# Fitting a minibinder to a bacterial HAD family hydrolase

This site on a bacterial HAD family hydrolase poses a problem of mixed chemistry. Leucines, prolines and a methionine offer greasy surface, but they lie among arginines and a loop bearing aspartate and serine. A binder has to cover the nonpolar parts while accommodating their polar neighbours.

Target sequence: MNPLSDIRAVCFDWGGTLMSEEGPPDISMGLWPTVHAISGAAECLARLANRVPLAIATNASVSRRPMIELALQRVGFATYFSEIFCFTDLGYRKSQPEFWHAVGSGLGLQPQQIAMIGDSFEQDAFYPRRFGIQGVWFNPAGAQAPSPHSGIPQVADLSVFASWVLEAI

Starting binder, 76 residues: DEADRAFRRLIRLLLEFLERAGDSGGSRRSRRALRKLEEELENAFDSDDPDEIERLIEQIERIMRRFDRDSDSHRR

Predicted complex (target, then binder):
């Protein structure tokens, strides 16, 4: 059953959702010798392109916005995103309501019109849902949810998430 | 405007460098050189002065050339 409804924009977590985090953590990903897209990310983004606005929502603390953009450019994703909402610009993390107030203002939308997906149960699904965002947990490894009775929707495959969004526009 | 052009040139040079580094087995690049490159880029990101950005580009190019020489040594 599709848990999403009335979606007008989609936010993606960056590291661990769209691009691999395997690399030196004290150096911005945009400067790593090699960078890698996560399996299924390119296809998901291509399916959603030109159907709804797409944005990045990240807690990344080492990478400033231009380095996030460079990393996305290196895997061919930069032109998909109309907005990047990042900790280094905003000073807030996704566990804080101020982050999502900035997202809503930047997109011109109410929280309930925004889908979010990312690989952190708490940062990408649990907390955004407390703030009215339609958060989805990306869980390709099949890990047990920290709060298994919370009713937090999850996918193992970004293609399922893309289908949910397309049916909820 | 002139600062924006200098910054775009910097980004293009970085992309060209990173492509070569990946081709040459970039896993052997010195972490120290990458940290120094990032520090210089932070200065460029904070600057609105095109002359300062151009000086930073020169510093970054020197770092890249040193990295290329070190990679050619092929010591493991």
């Amino acid at each position: 059953m599709n848990p999403l409804s009335d979606i007008r924009a989609v936010c993606f977590d960056w590291g661990g959702t769209l691009m691999s985090e395997e690399g030196p953590p004290d150096i911005s990903m945009g400067l790593w010798p090699t960078v890698h897209a996560i399996s299924g990310a390119a296809e998901c983004l291509a399916r959603l392109a030109n159907r709804v606005p797409l944005a990045i929502a990240t807690n990344a603390s080492v990478s400033r916005r231009p380095m996030i953009e460079l990393a996305l450019q290196r895997v061919g994703f930069a032109t998909y995103f109309s907005e990047i909402f990042c900790f280094t610009d905003l000073g807030y993390r996704k566990s804080q309501p101020e982050f999502w107030h900035a997202v809503g203002s930047g997109l011109g939308l109410q929280p309930q019109q925004i889908a979010m997906i990312g690989d952190s149960f708490e940062q990408d699904a649990f907390y955004p849902r407390r703030f009215g965002i339609q958060g989805v947990w990306f869980n390709p490894a099949g890990a047990q949810a920290p709060s298994p009775h919370s009713g937090i929707p999850q996918v193992a495959d970004l293609s399922v998430f893309a289908s949910w969004v397309l049916e909820a526009i | 405007d002139e600062a924006d052009r200098a910054f775009r040139r910097l980004i293009r040079l970085l992309l060209e460098f990173l492509e070569r580094a990946g081709d040459s087995g970039g896993s052997r690049r010195s972490r120290r050189a990458l940290r120094k490159l990032e520090e210089e880029l932070e200065n460029a990101f904070d600057s609105d002065d095109p002359d300062e950005i151009e000086r930073l580009i020169e510093q970054i190019e020197r770092i890249m050339r040193r990295f290329d020489r070190d990679s050619d040594s092929h010591r493991r």

All structures and binding effects here are computed, not measured. Each round makes swaps in the binder and compares the result with the baseline, the best design so far.

## Polar contacts of the second helix

Q: Is the predicted effect of p.Ile11Val + p.Glu38Lys on affinity enhancing, neutral or detrimental?

A: Strongly detrimental. In the baseline, the binder's Glu38 hydrogen-bonds to the target's Ser28, including its backbone, and packs against Leu31. The binder's Ile11 only grazes target Leu70 and Gln73. The variant cannot be placed reliably on the target. Lysine's inability to accept hydrogen bonds may matter, but the swaps are not tested separately.

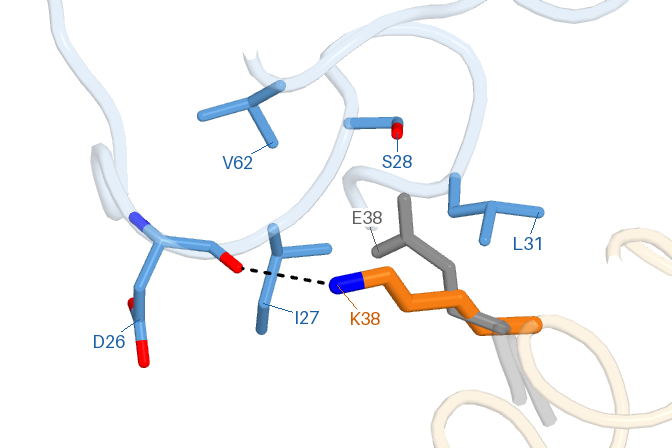
The p.Glu38Lys swap near target Asp26, Ile27, Ser28 and Leu31, with the old side chain gray, the new one orange and target residues blue. The close-ups each come from a single predicted structure, whose polar contacts are dashed; only those that persist from model to model count as bonds in the text.

Q: Is p.Ala21Val + p.Glu42Asn predicted to bind worse than the baseline?

A: No, it is better, and both swaps are kept. Binder position 21, on the first helix, makes no lasting contact with either side chain. Position 42 gives up a salt bridge to the target's Arg64, which asparagine merely brushes. The contacts do not explain the gain, though that bridge appears dispensable.

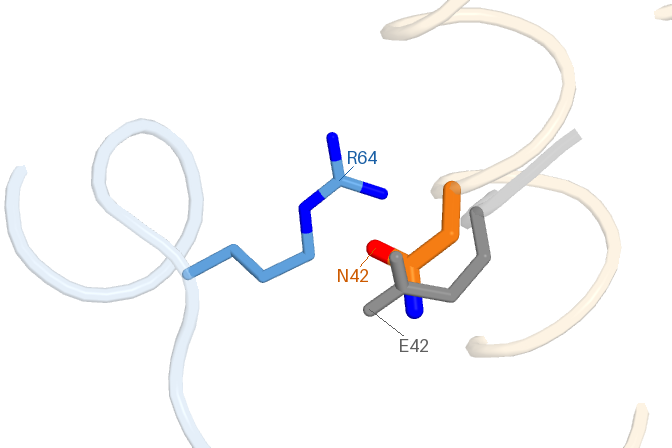
The p.Glu42Asn swap beside target Arg64.

## The hydrophobic face

Q: Compared with the baseline, does p.Leu15Asn + p.Leu34Tyr improve predicted binding?

A: No, binding declines. The binder's Leu15 trades packing on target Leu70 and Arg74 for a hydrogen bond to Arg74. At binder position 34, tyrosine loses leucine's hold on target Ile27 and Pro33 and only skims Leu31. The binder's Leu41 and Phe45 also lose contacts. The new bond probably cannot repay so much lost packing.

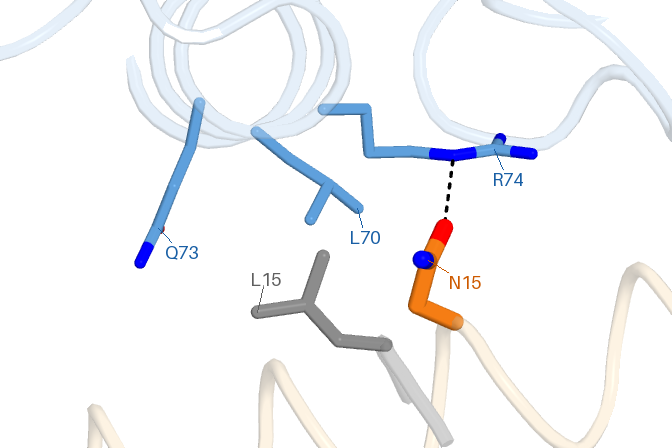
The p.Leu15Asn swap near target Leu70, Gln73 and Arg74.

Q: True or false: p.Phe45Val would outperform the baseline in modelled binding?

A: False, it would underperform. The binder's Phe45, on the second helix, covers the target's Pro66 and Met67, whereas valine reaches only Pro66. The binder's Leu34 also slips off target Ile27. The broad ring seems to span a surface that a short, branched side chain cannot.

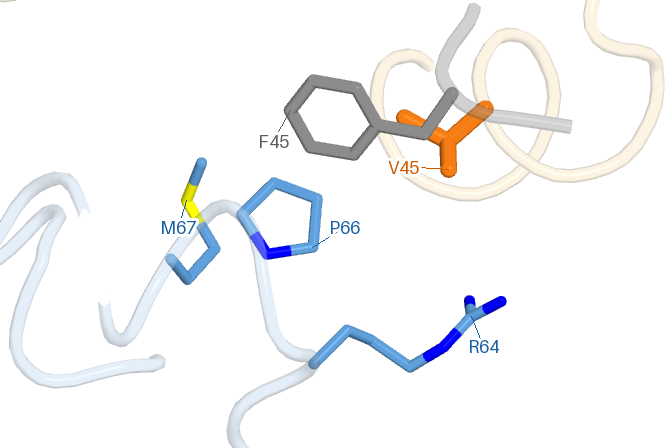
The p.Phe45Val swap near target Arg64, Pro66 and Met67.

Q: Is tighter or looser binding expected after p.Ile11Phe?

A: Tighter, and Phe11 joins the baseline. Isoleucine at this first-helix position hardly meets the target, but phenylalanine settles onto target Pro66 and Met67. The binder's Glu38 and Phe45 also gain packing, on target Ile27 and Arg64 respectively. A second ring on the proline and methionine patch probably buries more nonpolar surface.

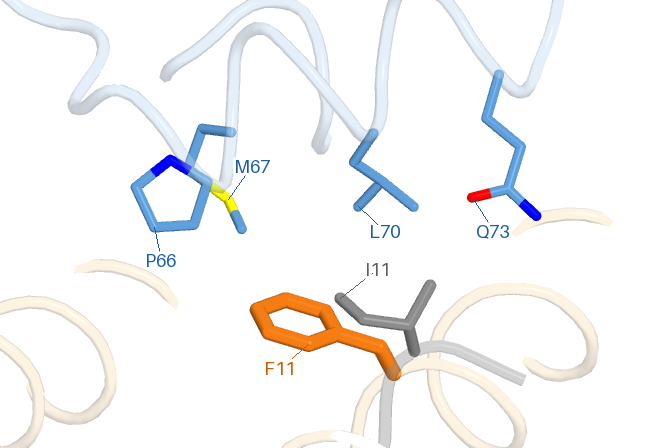
The p.Ile11Phe swap near target Pro66, Met67, Leu70 and Gln73.

Q: How should the predicted effect of p.Leu14Trp + p.Asn42Arg be classified?

A: As severely detrimental. The binder's Leu14 rests on target Leu70 and its Asn42 on target Arg64, but the variant has no dependable bound position. Tryptophan may crowd the interface, or the new arginine may repel Arg64. This round cannot distinguish the two.

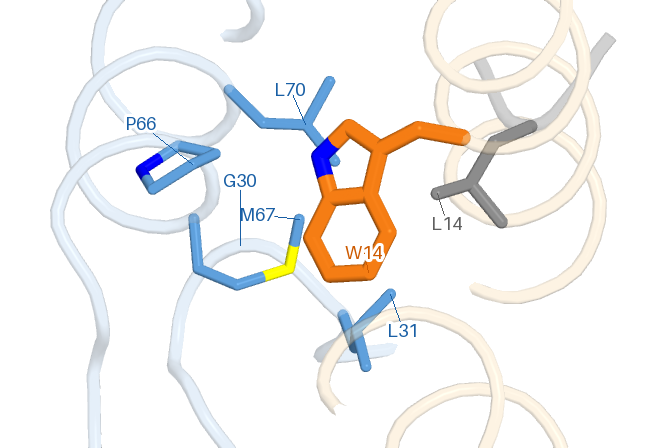
The p.Leu14Trp swap, laid onto the earlier design's pose, near target Leu31, Pro66, Met67 and Leu70.

Q: Is p.Leu15Ala worse than the baseline in computed binding?

A: Yes, far worse. The binder's Leu15 lies across the target's Leu70, Gln73 and Arg74, and alanine holds none of them. The binder's Glu38 also loses target Ile27. Leucine likely suits this spot because even glutamine and arginine have hydrocarbon stems to pack against.

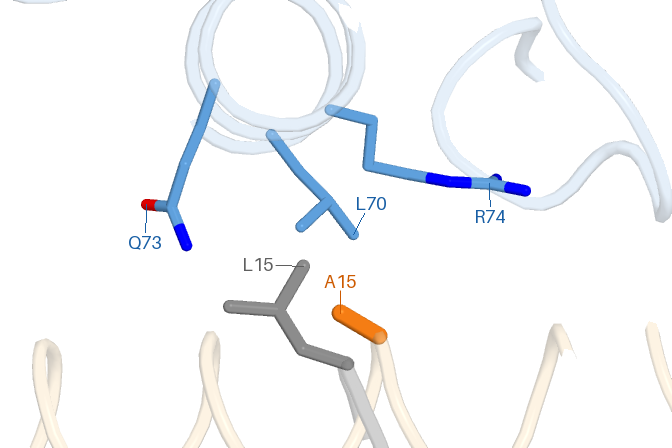
The p.Leu15Ala swap near target Leu70, Gln73 and Arg74.

Q: Does predicted binding improve with p.Leu18Ala?

A: No, it declines sharply. The binder's Leu18, on the first helix, bridges target Leu31 and Arg74, while alanine keeps only Arg74. The binder's Phe11 moves from target Pro66 and Met67 to Glu69 and Leu70, and its Leu15 loses Arg74. A salt bridge from binder Arg31 to target Asp26 does not compensate. In this baseline, Leu18 appears to help seat the helix.

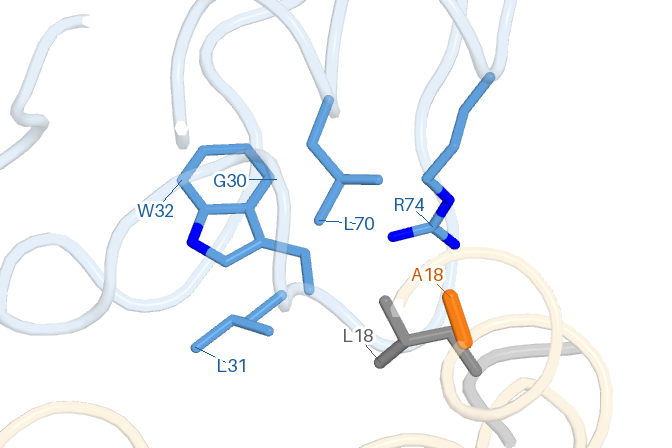
The p.Leu18Ala swap near target Leu31, Trp32, Leu70 and Arg74.

Q: True or false: p.Arg31Met + p.Phe45Ala is predicted to beat the baseline?

A: False, it falls far short. Binder position 31 keeps target Pro24 and exchanges Ile27 for Pro33. Ala45 loses all of the ring's packing on target Arg64, Pro66 and Met67, and the binder's Phe11 leaves Met67 too. The valine result makes the missing ring a likely cause, although methionine may contribute.

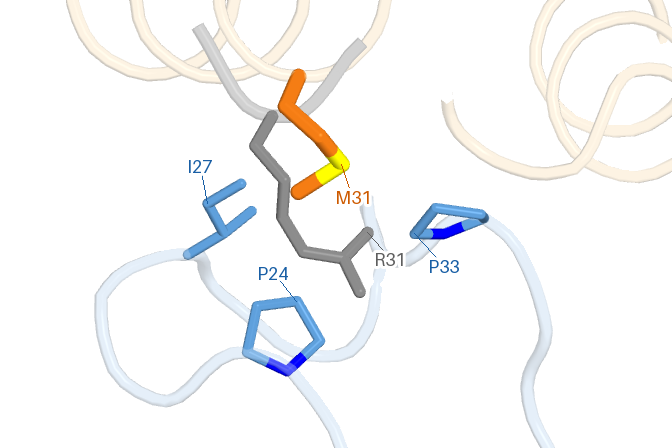
The p.Arg31Met swap near target Pro24, Ile27 and Pro33.

## The target's serine loop

Q: Tighter or looser predicted binding after p.Glu38Tyr?

A: Neither, really, so the baseline stands. Tyrosine keeps glutamate's packing on target Ile27, Ser28 and Leu31, reaches Val62 and Met67, and hydrogen-bonds to the Val62 backbone. However, the bonds to Ser28 disappear, as does binder Asn42's contact with target Arg64. Gains and losses plausibly cancel.

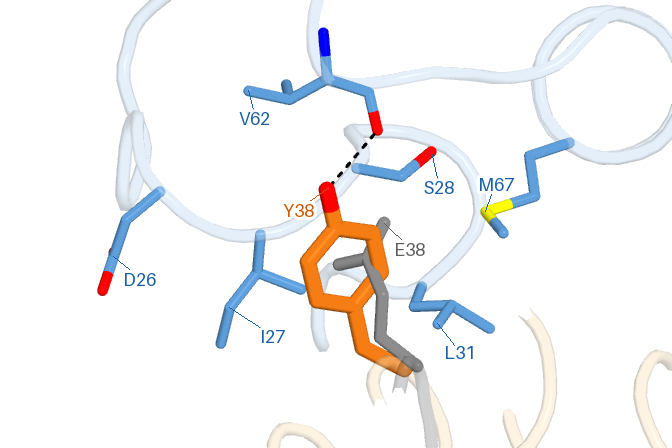
The p.Glu38Tyr swap near target Ile27, Ser28, Leu31, Val62 and Met67.

Q: Is p.Arg31Pro + p.Glu38Lys computed to be enhancing, neutral or detrimental?

A: Heavily detrimental. The swaps replace the binder's contact with target Pro24 and Ile27 and its hydrogen-bonding partner for Ser28, and no credible complex emerges. Proline may disrupt the second helix. Lys38 has now appeared twice with this result, which makes it suspect, though it is never tested alone.

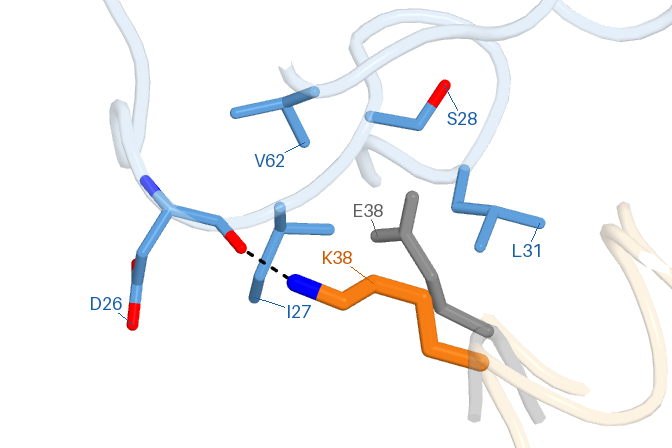
The p.Glu38Lys swap near target Asp26, Ile27, Ser28 and Leu31.

## The first helix and the target's Arg74

Q: Is p.Leu18Ala + p.Arg31Met expected to bind worse than the baseline?

A: Yes, it is worse. The binder's Ala18 again loses target Leu31, and its Met31 again exchanges target Ile27 for Pro33. The binder's Phe11, Leu15 and Asn42 also shed contacts. The drop is smaller than with Ala18 alone, so methionine may soften it, though the contacts give no clear reason.

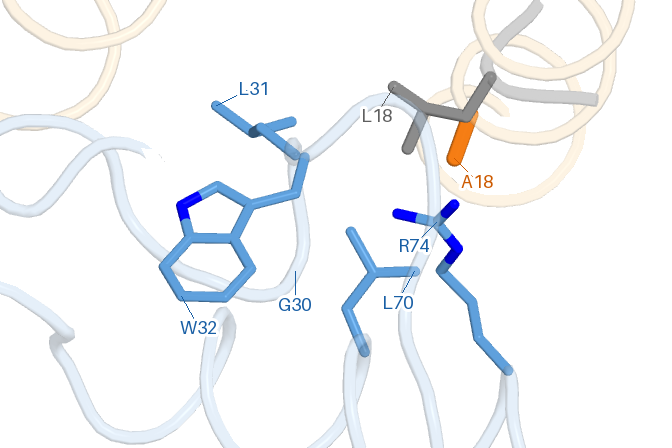
The p.Leu18Ala swap near target Leu31, Leu70 and Arg74.

Q: Against the baseline, does p.Leu15Tyr + p.Leu18Pro bring improved binding in the prediction?

A: No, binding declines. The binder's Tyr15 retains leucine's partners, target Leu70, Gln73 and Arg74. Its Pro18 keeps Arg74 but moves from target Leu31 to Pro33. Binder Phe17 and Leu37 pick up Leu31, while binder Val21 and Leu34 lose Pro33. This reshuffling could reflect proline distorting the helix, but tyrosine's share is unknown.

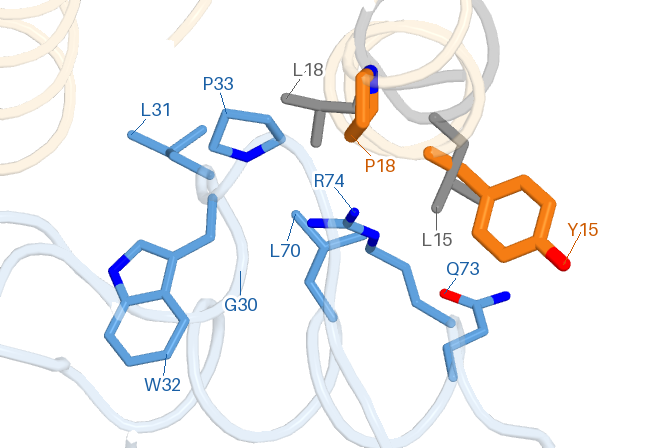
The p.Leu18Pro and p.Leu15Tyr swaps near target Leu31, Pro33, Leu70, Gln73 and Arg74.

## Along the second helix

Q: True or false: p.Leu34Ala + p.Glu38His would outperform the baseline in predicted binding?

A: True, and both swaps are carried forward. The binder's His38 preserves the hydrogen bonds to target Ser28 and adds one to the Asp26 backbone. Binder position 34 leaves target Leu31 and Pro33 for Ile27, while binder Ser30 and Leu37 take over Pro33 and Leu31. Histidine can both donate and accept hydrogen bonds, and alanine may let the helix sit closer. Neither can be credited alone.

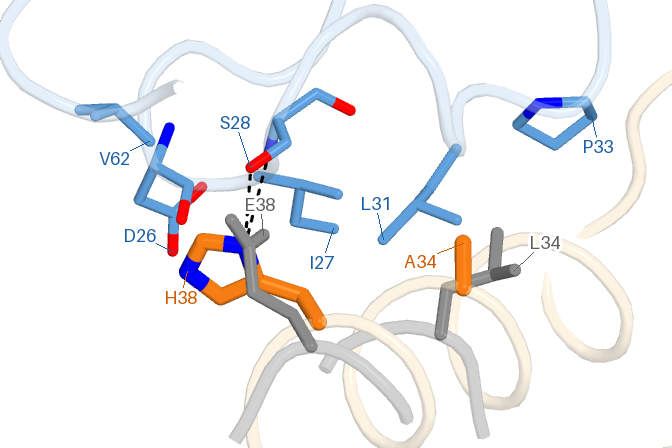
The p.Glu38His and p.Leu34Ala swaps near target Asp26, Ile27, Ser28, Leu31 and Pro33.

Q: Is modelled binding tighter or looser after p.Leu18Ala + p.Leu41Val?

A: Neither, and the baseline stays. The binder's Val41 keeps leucine's contacts with target Leu31 and Met67. Its Ala18 loses Leu31 as before, and its Phe11 shifts toward target Glu69 and Leu70. This time binder Leu14 moves onto Leu31 as Leu37 leaves it, which may cushion the loss. The need for Leu18 apparently depends on the rest of the binder.

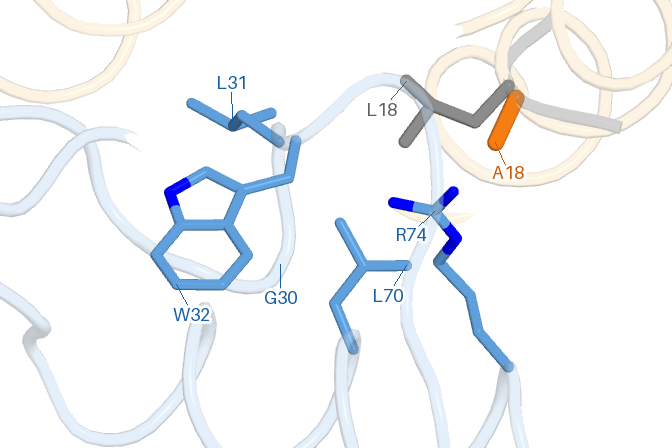
The p.Leu18Ala swap near target Gly30, Leu31, Leu70 and Arg74.

Q: Does p.Asn42Tyr + p.Phe45Tyr enhance, preserve or harm predicted affinity?

A: It harms it greatly. Where asparagine only brushes target Arg64, the binder's Tyr42 packs on Arg64 and Met67 and hydrogen-bonds to Ser28 and the Val62 and Arg64 backbones. The binder's Tyr45 keeps target Arg64 and Pro66 but loses Met67. That loss echoes the other swaps at 45, yet the contacts hardly explain so large a drop.

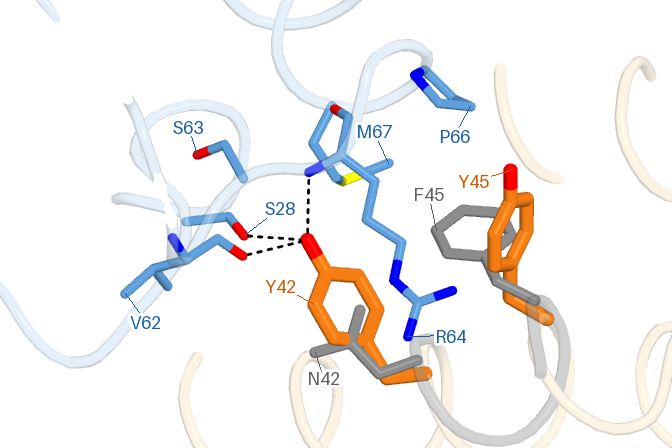
The p.Asn42Tyr and p.Phe45Tyr swaps near target Ser28, Val62, Arg64, Pro66 and Met67.

## What this target wants

The best design carries p.Ile11Phe + p.Ala21Val + p.Leu34Ala + p.Glu38His + p.Glu42Asn. It is predicted to bind far better than the start, with a confidently modelled interface.

Final sequence: DEADRAFRRLFRLLLEFLERVGDSGGSRRSRRAARKLHEELNNAFDSDDPDEIERLIEQIERIMRRFDRDSDSHRR

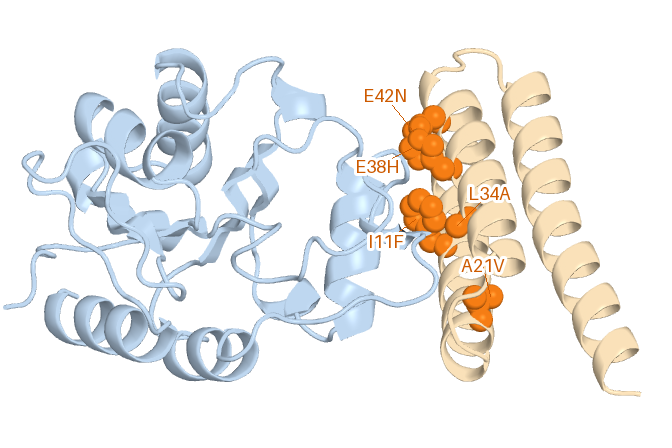
The whole final complex, with the target pale blue, the binder pale orange and side chains that differ from the start as orange spheres.

The predictions favor phenylalanine at binder positions 11 and 45, over the target's Pro66 and Met67. They favor leucine at binder 15, against target Leu70 and Gln73, and at 18, against target Leu31 and Arg74, although one background tolerates alanine at 18. The binder's Leu37 and Leu41 complete the cover of target Leu31.

At the target's Asp26 to Ser28 loop, they favor a versatile hydrogen-bonding residue at binder 38, with histidine alongside Ala34 faring best. Binder Arg35 and Asp46 form salt bridges to target Asp26 and Arg64, though neither is varied. A modest asparagine suffices at binder 42.

The predictions argue most clearly against shrinking binder positions 15 and 45. From paired swaps only, they also caution against Lys38, Trp14, arginine or tyrosine at 42, Tyr45 and prolines within the binder's helices. Added hydrogen bonds do not reliably improve predicted binding when the hydrophobic packing is disturbed.